Substitutions in an antibody against acylphosphatase

The surface this antibody covers lies on an acylphosphatase from an unclassified Chloroflexota bacterium. It spans two helices, a proline-containing loop and a neighbouring strand, mixing hydrophobic side chains with glutamates and exposed backbone. The binder is an Fv, a pair of heavy and light variable domains. All structures and binding outcomes here are computational estimates, and none has been measured.

Target sequence: MPELAYLTATVHGHVKGVYYRAFTSRLAKSLGLRGYVRNLREMNAVQIHAEGPKEKLEELVSQLEVGPPESVVEQIDIDWSAFTGQFSNFEVRS

Starting antibody: VH: QVQLVQSGAEVKKPGASVKVSCKASGYTHEFSFINWMRQAPGQGLEWMGWIQQFFDQKTYADKFQGRVTFTLDTSISTAYMELSRLRSDDTAVYYCARDPLIDGAIRRISGIWGQGTLVTVSS VL: DVVMTQSPLSLPVTLGQPASISCRSSQSLLASSGTTYLHWYLQKPGQSPQLLIYLVSNRFSGVPDRFSGSGSGTDFTLKISRVEAEDVGVYYCMQAKGKFSTFGQGTKLEIK

A model of the two together, with the target as the first chain:
Amino acid sequence: MPELAYLTATVHGHVKGVYYRAFTSRLAKSLGLRGYVRNLREMNAVQIHAEGPKEKLEELVSQLEVGPPESVVEQIDIDWSAFTGQFSNFEVRS
Amino acid sequence: QVQLVQSGAEVKKPGASVKVSCKASGYTHEFSFINWMRQAPGQGLEWMGWIQQFFDQKTYADKFQGRVTFTLDTSISTAYMELSRLRSDDTAVYYCARDPLIDGAIRRISGIWGQGTLVTVSS
Amino acid sequence: DVVMTQSPLSLPVTLGQPASISCRSSQSLLASSGTTYLHWYLQKPGQSPQLLIYLVSNRFSGVPDRFSGSGSGTDFTLKISRVEAEDVGVYYCMQAKGKFSTFGQGTKLEIK
């Protein structure tokens, strides 16, 4: 049985205005992950909340480290926590 | 089991272009990075860049920027590398590679390699 | 660019003896996620490269347990506990952190 988890990732760098949220949403949906992605106000960062099978969350992180073509990923802060089941889809939030 | 089968050897003149194909048999993960490498005779491996299937994203090594183009035809599971304005020091075996999907997941590993395509550039 | 430097470049070894290959990167290969993107390959004579060790220390399927990888940050080592005739070839380290990848120069292992 797959281990389920909750991931919070904060991606720092040149990641706003480069389609990072759209990239993340499309990737997460195809991986069967639920949650949301948003830009963080007052910093050059995007924050992702995602939950599902841990292997799929690890694949998400692996691809977040690359990002879309115009992005520059400088740092990703990762926090793992227990699966909640609170999300029904994956959304982009403003 | 996934295999990558590349097109056959080519002989080209300086100034020409070459397009090498790399066909995946079996399962192909749409988020896989398909890496391209080359190896000149008697030399080491040189990374040329990658293309990602799902987003049709690509990155080229600086040395090849402006001369190389990666494309995909997902309908036939085939990646292409085209190198233009060939010169004699482009003589090499060209390889494609992709992630082996350990536990069904991308790890950003070039684990499955094609057999290589020799491109000879001579006047 | 991340420069990968292997040593030695030529490694003559007696059958049955251990071998060790060093790989050093000009920048840390540890991603902020905690993953270190360093892989090892063997290219046997006349063959395509084959994956030996992925993510520093994990043996790929079918790779004998006499191969092991270790290291962190910028310094990595591939070890062969007892060299066999089939281990002859050129060994490459490769970094895949971020968007760009780089190979080391290669280490040619030969039986003396």

Antibody residues carry H: for the heavy chain or L: for the light chain, and unprefixed residues belong to the target. Numbering runs sequentially along each chain. Each candidate is built on the running best and compared with it, beginning with the starting antibody.

Candidate 1. Does H:R108H raise, lower or preserve binding? Prediction: It lowers it sharply. In CDR-H3, H:R108 forms a salt bridge with E65, hydrogen-bonds to S62 and rests against V66. With histidine, no reliable bound arrangement emerges. A shorter, mostly neutral side chain probably cannot replace arginine's reach and charge. The starting antibody remains the running best.

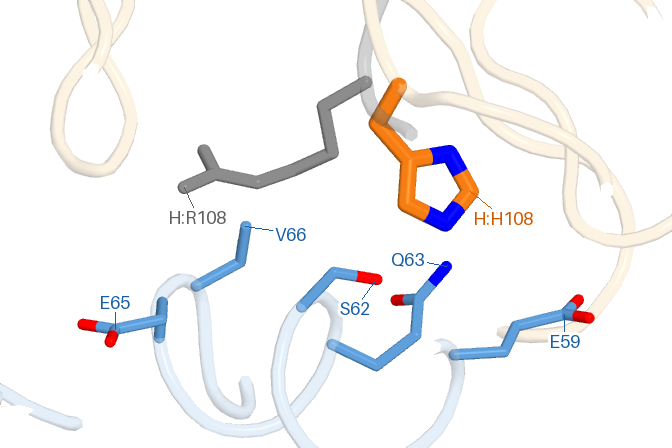
H:R108H near S62, E65 and V66, with the old side chain gray, the new one orange and target residues blue. Dashes in these pictures mark polar contacts in a single prediction; a bond that most other predictions lack is treated as absent in the text.

Candidate 2. Which way does binding move with H:F54Y, H:G104L and H:R108K? Prediction: Downward; binding deteriorates. Beforehand, H:F54 in CDR-H2 lies against R26, and H:G104 in CDR-H3 grazes K56 and E59. The candidate's placement is uncertain. Lysine keeps the charge of H:R108 but lacks its hydrogen-bonding geometry, which may matter, though any of the substitutions could be responsible. None is kept.

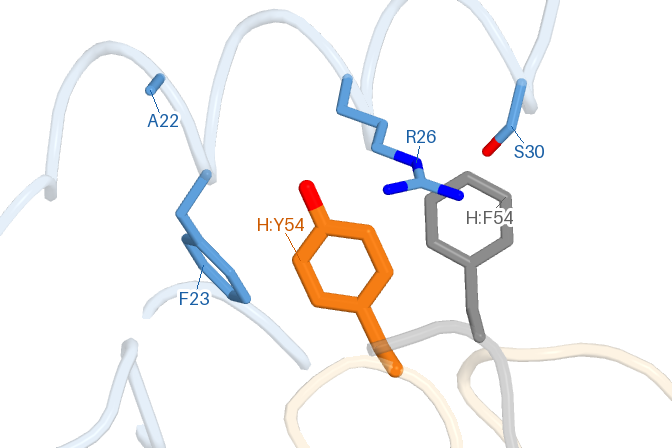
H:F54Y beside F23, R26 and S30.

Candidate 3. What is the likely effect of H:F31L with H:R107P? Prediction: Likely a gain in binding. In CDR-H1, leucine keeps phenylalanine's contact with L27, exchanges S30 for the target's L31, and adds a backbone hydrogen bond to Q63. Proline settles against S62, which arginine only brushed, while H:I106 leaves E59. A better hydrophobic fit or a stiffer CDR-H3 could explain the gain. Both substitutions enter the running best.

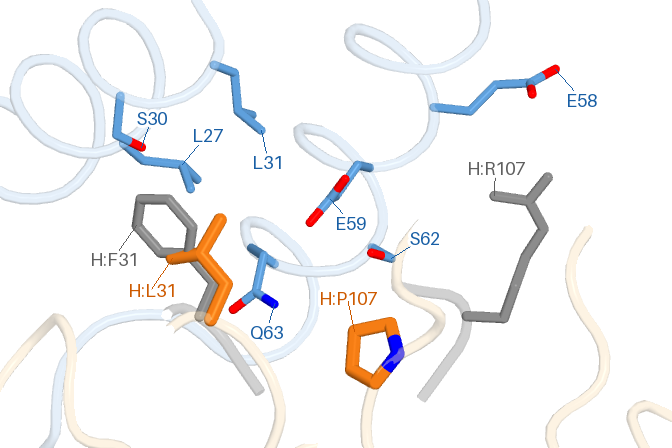
H:F31L and H:R107P with the target's L27, L31, S62 and Q63.

Candidate 4. Do H:G104Q, L:S32D and L:Y37F raise, lower or preserve binding? Prediction: They lower it greatly. In the running best, H:G104 skims E55, while in CDR-L1, L:S32 hydrogen-bonds to the I76 backbone and L:Y37 to E65. The candidate cannot be placed reliably. Removing tyrosine's hydroxyl and bringing aspartate toward an acidic surface are both plausible costs. The set is dropped.

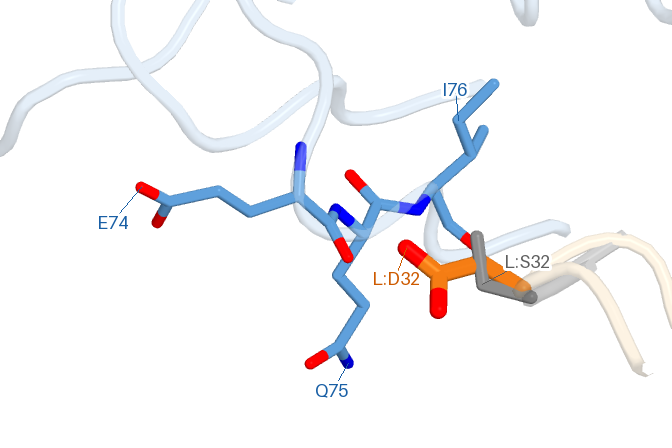
L:S32D overlaid on the earlier complex, near E74, Q75 and I76.

Candidate 5. In which direction, if any, do H:F33I and H:G104N shift binding? Prediction: No real change. Isoleucine gives up the CDR-H1 ring's contact with V66, and asparagine, like glycine, hardly reaches E55. Elsewhere H:F54 trades its R26 hydrogen bond and S30 contact for F23 and L27, and H:F55 gains Y19, so gains may offset losses. The running best stands.

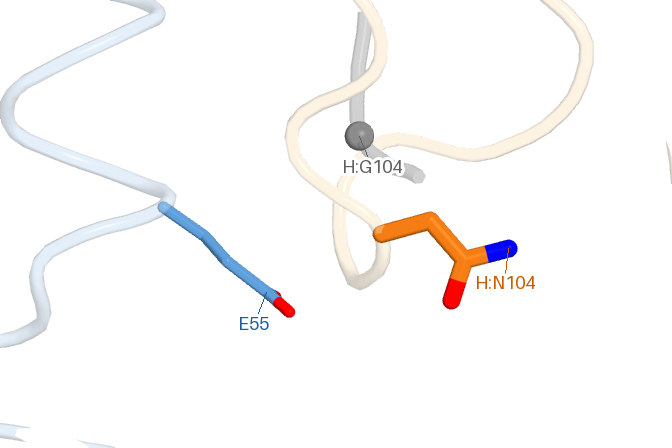
H:G104N beside E55.

Candidate 6. What is the likely effect of H:G104K, H:P107T and L:K99F? Prediction: Likely a large loss. L:K99 in CDR-L3 hydrogen-bonds to the backbone of V66, P68 and S71, which a phenylalanine side chain cannot do. That is a plausible cause, but H:P107, against S62, and H:G104, near E55, change too, and no dependable complex emerges. Nothing carries forward.

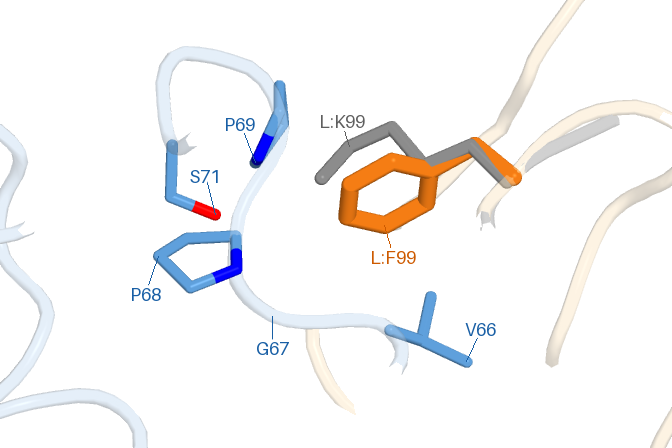
L:K99F overlaid on the earlier complex, near V66, P68, P69 and S71.

Candidate 7. Does L:G34I raise, lower or preserve binding? Prediction: It raises it greatly. Neither residue at this CDR-L1 position holds a steady target contact at this stage, so direct packing does not explain the gain. Elsewhere H:Q57 gains a hydrogen bond to the G67 backbone, CDR-H3 reaches K56 and E59, and L:S32 loosens from I76. Replacing flexible glycine may reshape the loop and reseat the antibody. This becomes the running best.

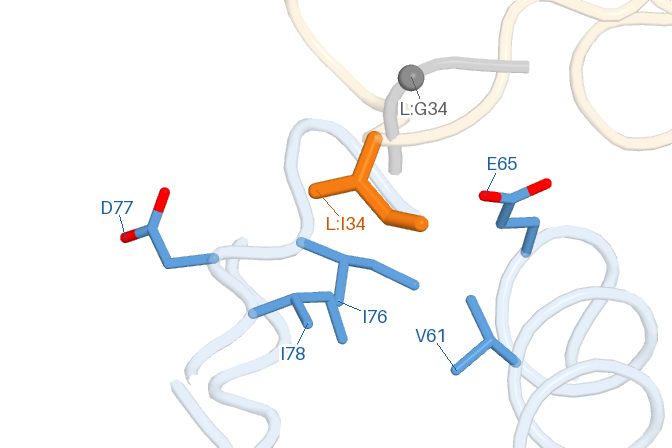
L:G34I with V61, E65, I76 and I78.

Candidate 8. Which way does binding move with H:L31M, H:F33H and H:Q57E? Prediction: Steeply downward. In the running best, H:L31 meets the target's L27 and L31, H:F33 covers Q63 and V66, and H:Q57 in CDR-H2 bonds to the G67 backbone. The new contacts are uncertain. Glutamate lacks glutamine's side-chain hydrogen-bond donor, and histidine is more polar than phenylalanine, so several causes are possible. All are discarded.

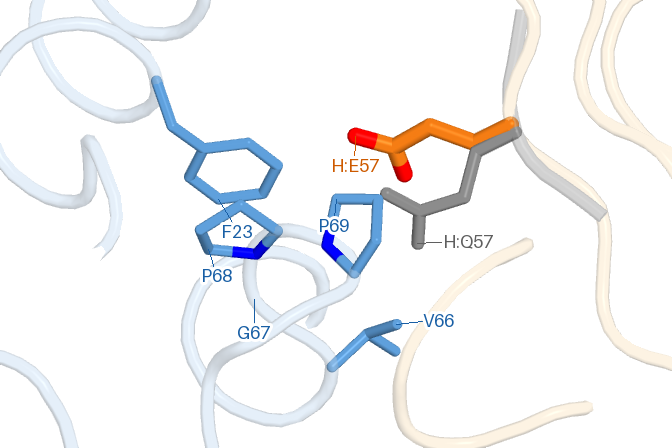
H:Q57E overlaid on the earlier complex, near G67, P68 and P69.

Candidate 9. What is the likely effect of H:R108A with L:S32E? Prediction: Likely a large loss. Alanine cannot supply arginine's salt bridge to E65 or its hydrogen bond to the S62 backbone. Glutamate replaces a serine that only grazes I76. No convincing bound arrangement appears, perhaps because both substitutions make the antibody more negative opposite an acidic patch. Neither is kept.

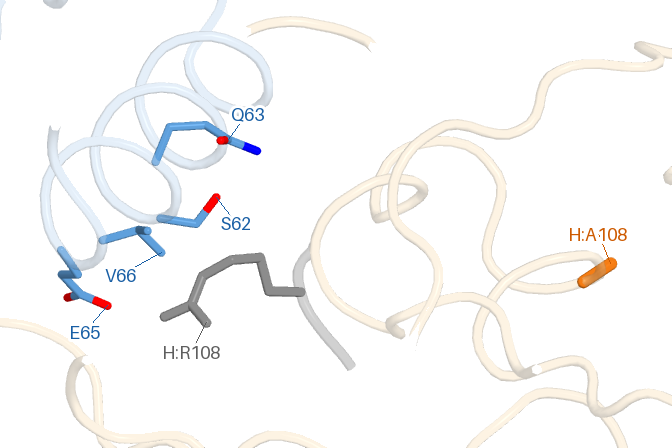
H:R108A overlaid on the earlier complex, near S62, E65 and V66.

Candidate 10. Do H:Q52K, H:P107R and L:A31F raise, lower or preserve binding? Prediction: They lower it. Lysine retains the CDR-H2 hydrogen bond to Q63, and neither H:P107 nor its replacement steadily meets the target. In CDR-L1, phenylalanine reaches E65, V73 and I76, whereas alanine skimmed Q75. However, H:L31 and H:F54 lose their backbone hydrogen bonds and H:F33 leaves V66, which may outweigh the new packing. The running best is unchanged.

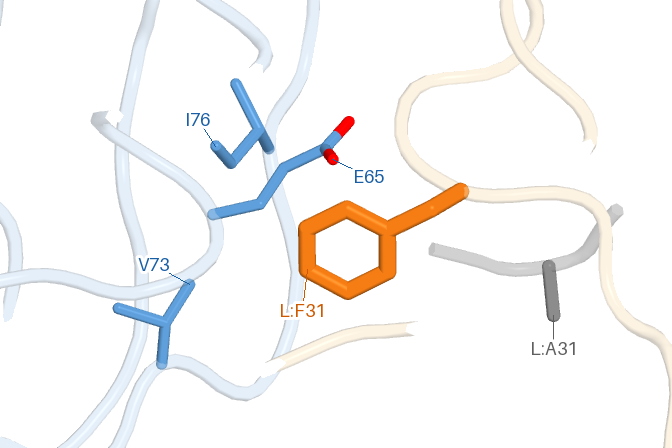
L:A31F near E65, V73 and I76, with the earlier antibody overlaid on the new complex.

Candidate 11. In which direction, if any, does L:A31I shift binding? Prediction: Upward; binding improves. Where alanine scarcely reached Q75, isoleucine nestles against E65, Q75 and I76, and its backbone hydrogen-bonds to that of I76. A beta-branched residue suits such strand pairing, which apparently outweighs the loss of CDR-H3 contacts with K56 and E59 and of the L:Y37 bond to E65. The substitution joins the running best.

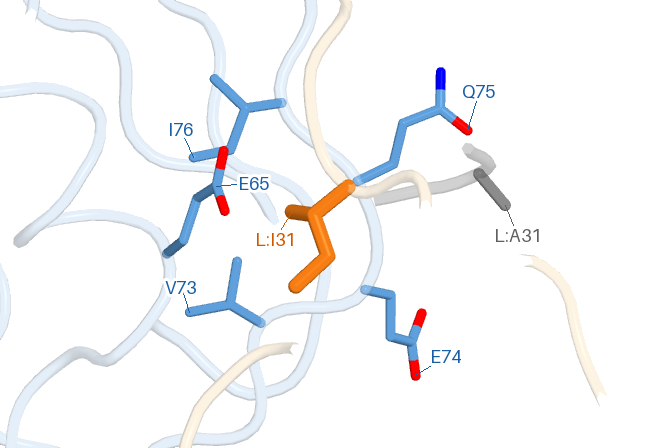
L:A31I near E65, Q75 and I76, with the earlier antibody overlaid on the new complex.

Candidate 12. What is the likely effect of H:F54W? Prediction: Likely a large loss. Phenylalanine lies against R26 and S30, with its backbone hydrogen-bonded to R26. Tryptophan contacts R26 and L27 but loses that bond, while H:L31 leaves the target's L31 and H:F33 leaves Q63. The larger ring may push the heavy chain out of position. Phenylalanine stays.

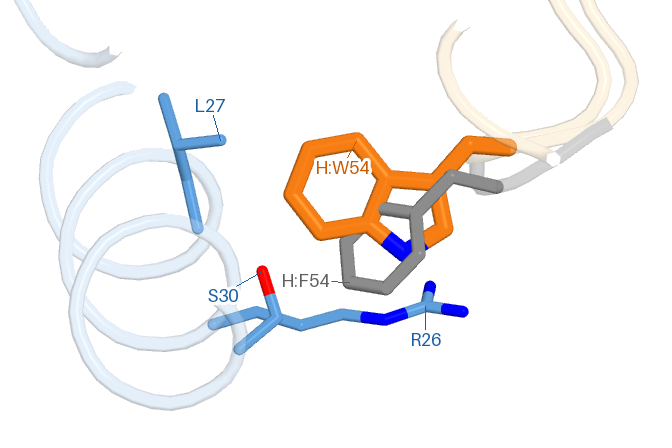
H:F54W beside R26, L27 and S30.

Candidate 13. Do H:A105Y, L:T35N and L:A96V raise, lower or preserve binding? Prediction: They raise it. In CDR-H3, tyrosine leans on E59, which alanine only brushed. L:N35 remains marginal near S62 and E65, and L:V96, like alanine, has no stable target contact. L:I34 gains E58, while H:R108 loses its bonds to S62 and E65. Added packing may compensate, though no single substitution can take the credit. All three enter the running best.

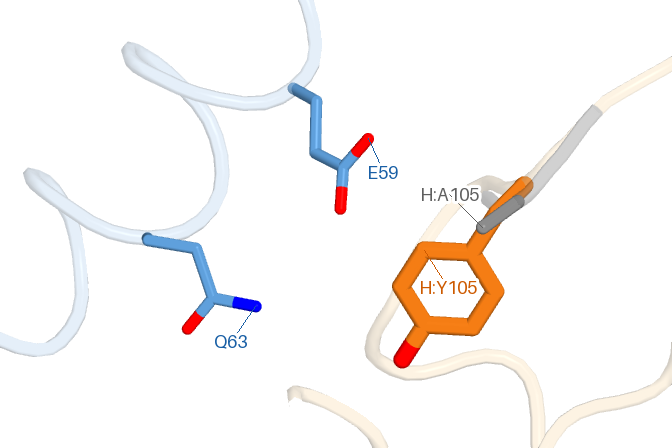
H:A105Y beside E59 and Q63.

Candidate 14. Which way does binding move with H:Q57L, L:I34F and L:G98F? Prediction: Sharply downward. Leucine keeps P69 but loses P68 and the hydrogen bond to G67. L:I34 by now sits against E58, V61, I78 and W80, and phenylalanine there loses I78. In CDR-L3, L:F98 reaches E65, V73 and E74, far beyond glycine's glancing contacts, but L:I31 stops packing against Q75 and I76. Crowding may contribute. The set is dropped.

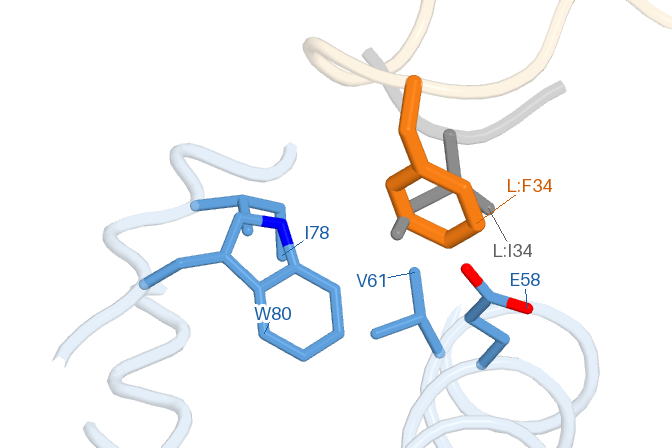
L:I34F among E58, V61, I78 and W80.

Candidate 15. What is the likely effect of H:F33L? Prediction: Likely a loss in binding. The ring covers Q63 and V66, whereas leucine holds neither. H:L31 also loses its bond to Q63, although the H:R108 salt bridge returns. Isoleucine likewise lost contact in candidate 5, with no net predicted cost, so the ring's value seems to depend on its surroundings. Phenylalanine is retained.

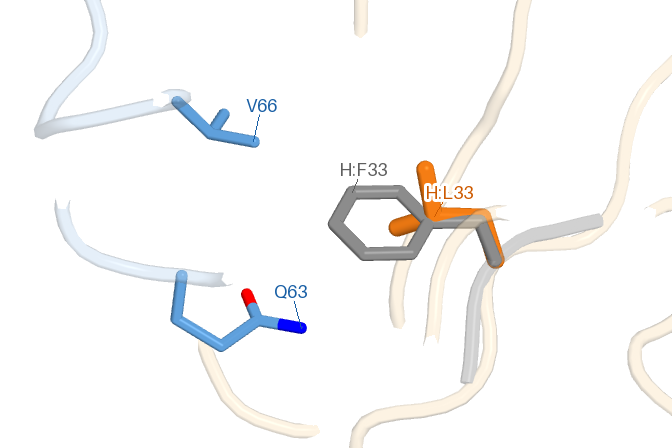
H:F33L beside Q63 and V66.

Candidate 16. Does L:S32R raise, lower or preserve binding? Prediction: It lowers it. Serine hydrogen-bonds to E65 and fits against I76, while arginine only skims Q75 through I78. L:S33 picks up E65, but L:I31 loses its packing against I76. Small size may matter more here than complementary charge. The running best stands.

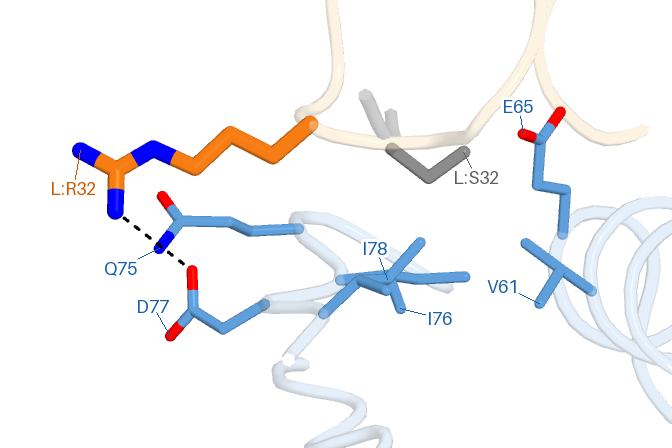
L:S32R near E65, Q75, I76, D77 and I78.

Candidate 17. In which direction, if any, does H:F54D shift binding? Prediction: Downward; binding deteriorates. Aspartate could in principle pair with R26, yet it hardly reaches it and forfeits phenylalanine's packing and backbone hydrogen bond. H:L31 also loses L27 and Q63. This site appears to favor a fitted ring over an opposite charge. The substitution is not kept.

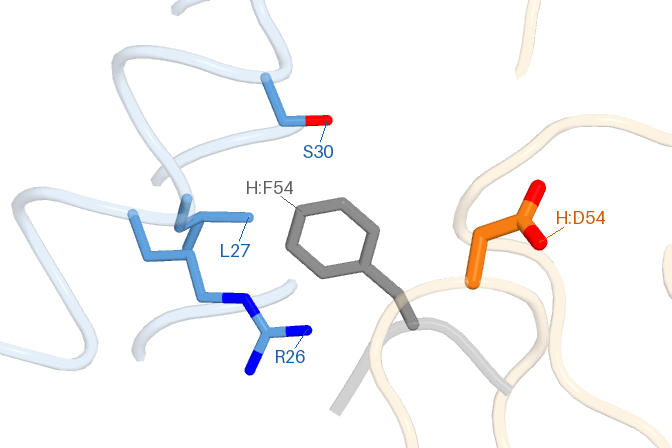
H:F54D beside R26, L27 and S30.

The best design overall is candidate 13, predicted to bind far better than the starting antibody. It carries H:F31L, H:A105Y, H:R107P, L:A31I, L:G34I, L:T35N and L:A96V.

Final antibody: VH: QVQLVQSGAEVKKPGASVKVSCKASGYTHELSFINWMRQAPGQGLEWMGWIQQFFDQKTYADKFQGRVTFTLDTSISTAYMELSRLRSDDTAVYYCARDPLIDGYIPRISGIWGQGTLVTVSS VL: DVVMTQSPLSLPVTLGQPASISCRSSQSLLISSINTYLHWYLQKPGQSPQLLIYLVSNRFSGVPDRFSGSGSGTDFTLKISRVEAEDVGVYYCMQVKGKFSTFGQGTKLEIK

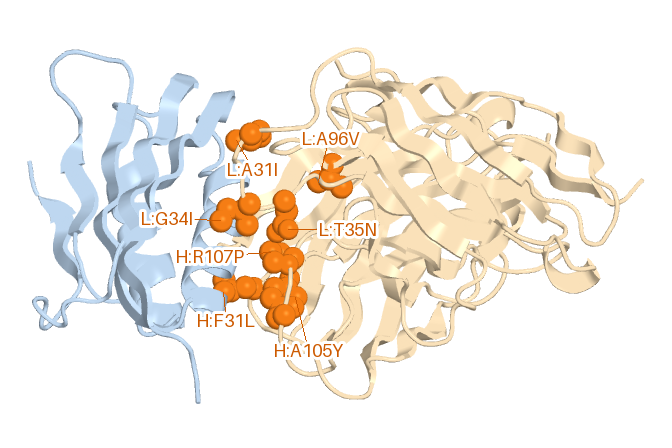
The whole final complex, with the target pale blue, the antibody pale orange and side chains that differ from the start as orange spheres.

Against the target's helices, the predictions favor closely fitted hydrophobic side chains: H:L31 at L27 and L31, H:F33 and H:W50 at V66, and H:F54 and H:F55 around R26. H:Y105 and H:P107 add packing at E59 and S62, though they, like H:L31, arrive only in combinations. On the strand side, the predictions favor isoleucine in CDR-L1, with L:I31 along I76 and L:I34 beside V61, I78 and W80, each supported by a single substitution.

At the polar positions, the predictions favor keeping hydrogen-bond donors: H:Q57 and L:K99 for the loop backbone from G67 to S71, H:Q52 for Q63, L:Y37 for S62, and the small L:S32 for E65. Most of this evidence comes from grouped substitutions. H:R108 also looks worth keeping, since every candidate replacing it is predicted to bind less well, although the final model lacks its salt bridge. The predictions argue against enlarging H:F54 or making it acidic, trading H:F33 for leucine, putting a charged residue in place of L:S32, and adding several bulky rings to the light-chain loops at once.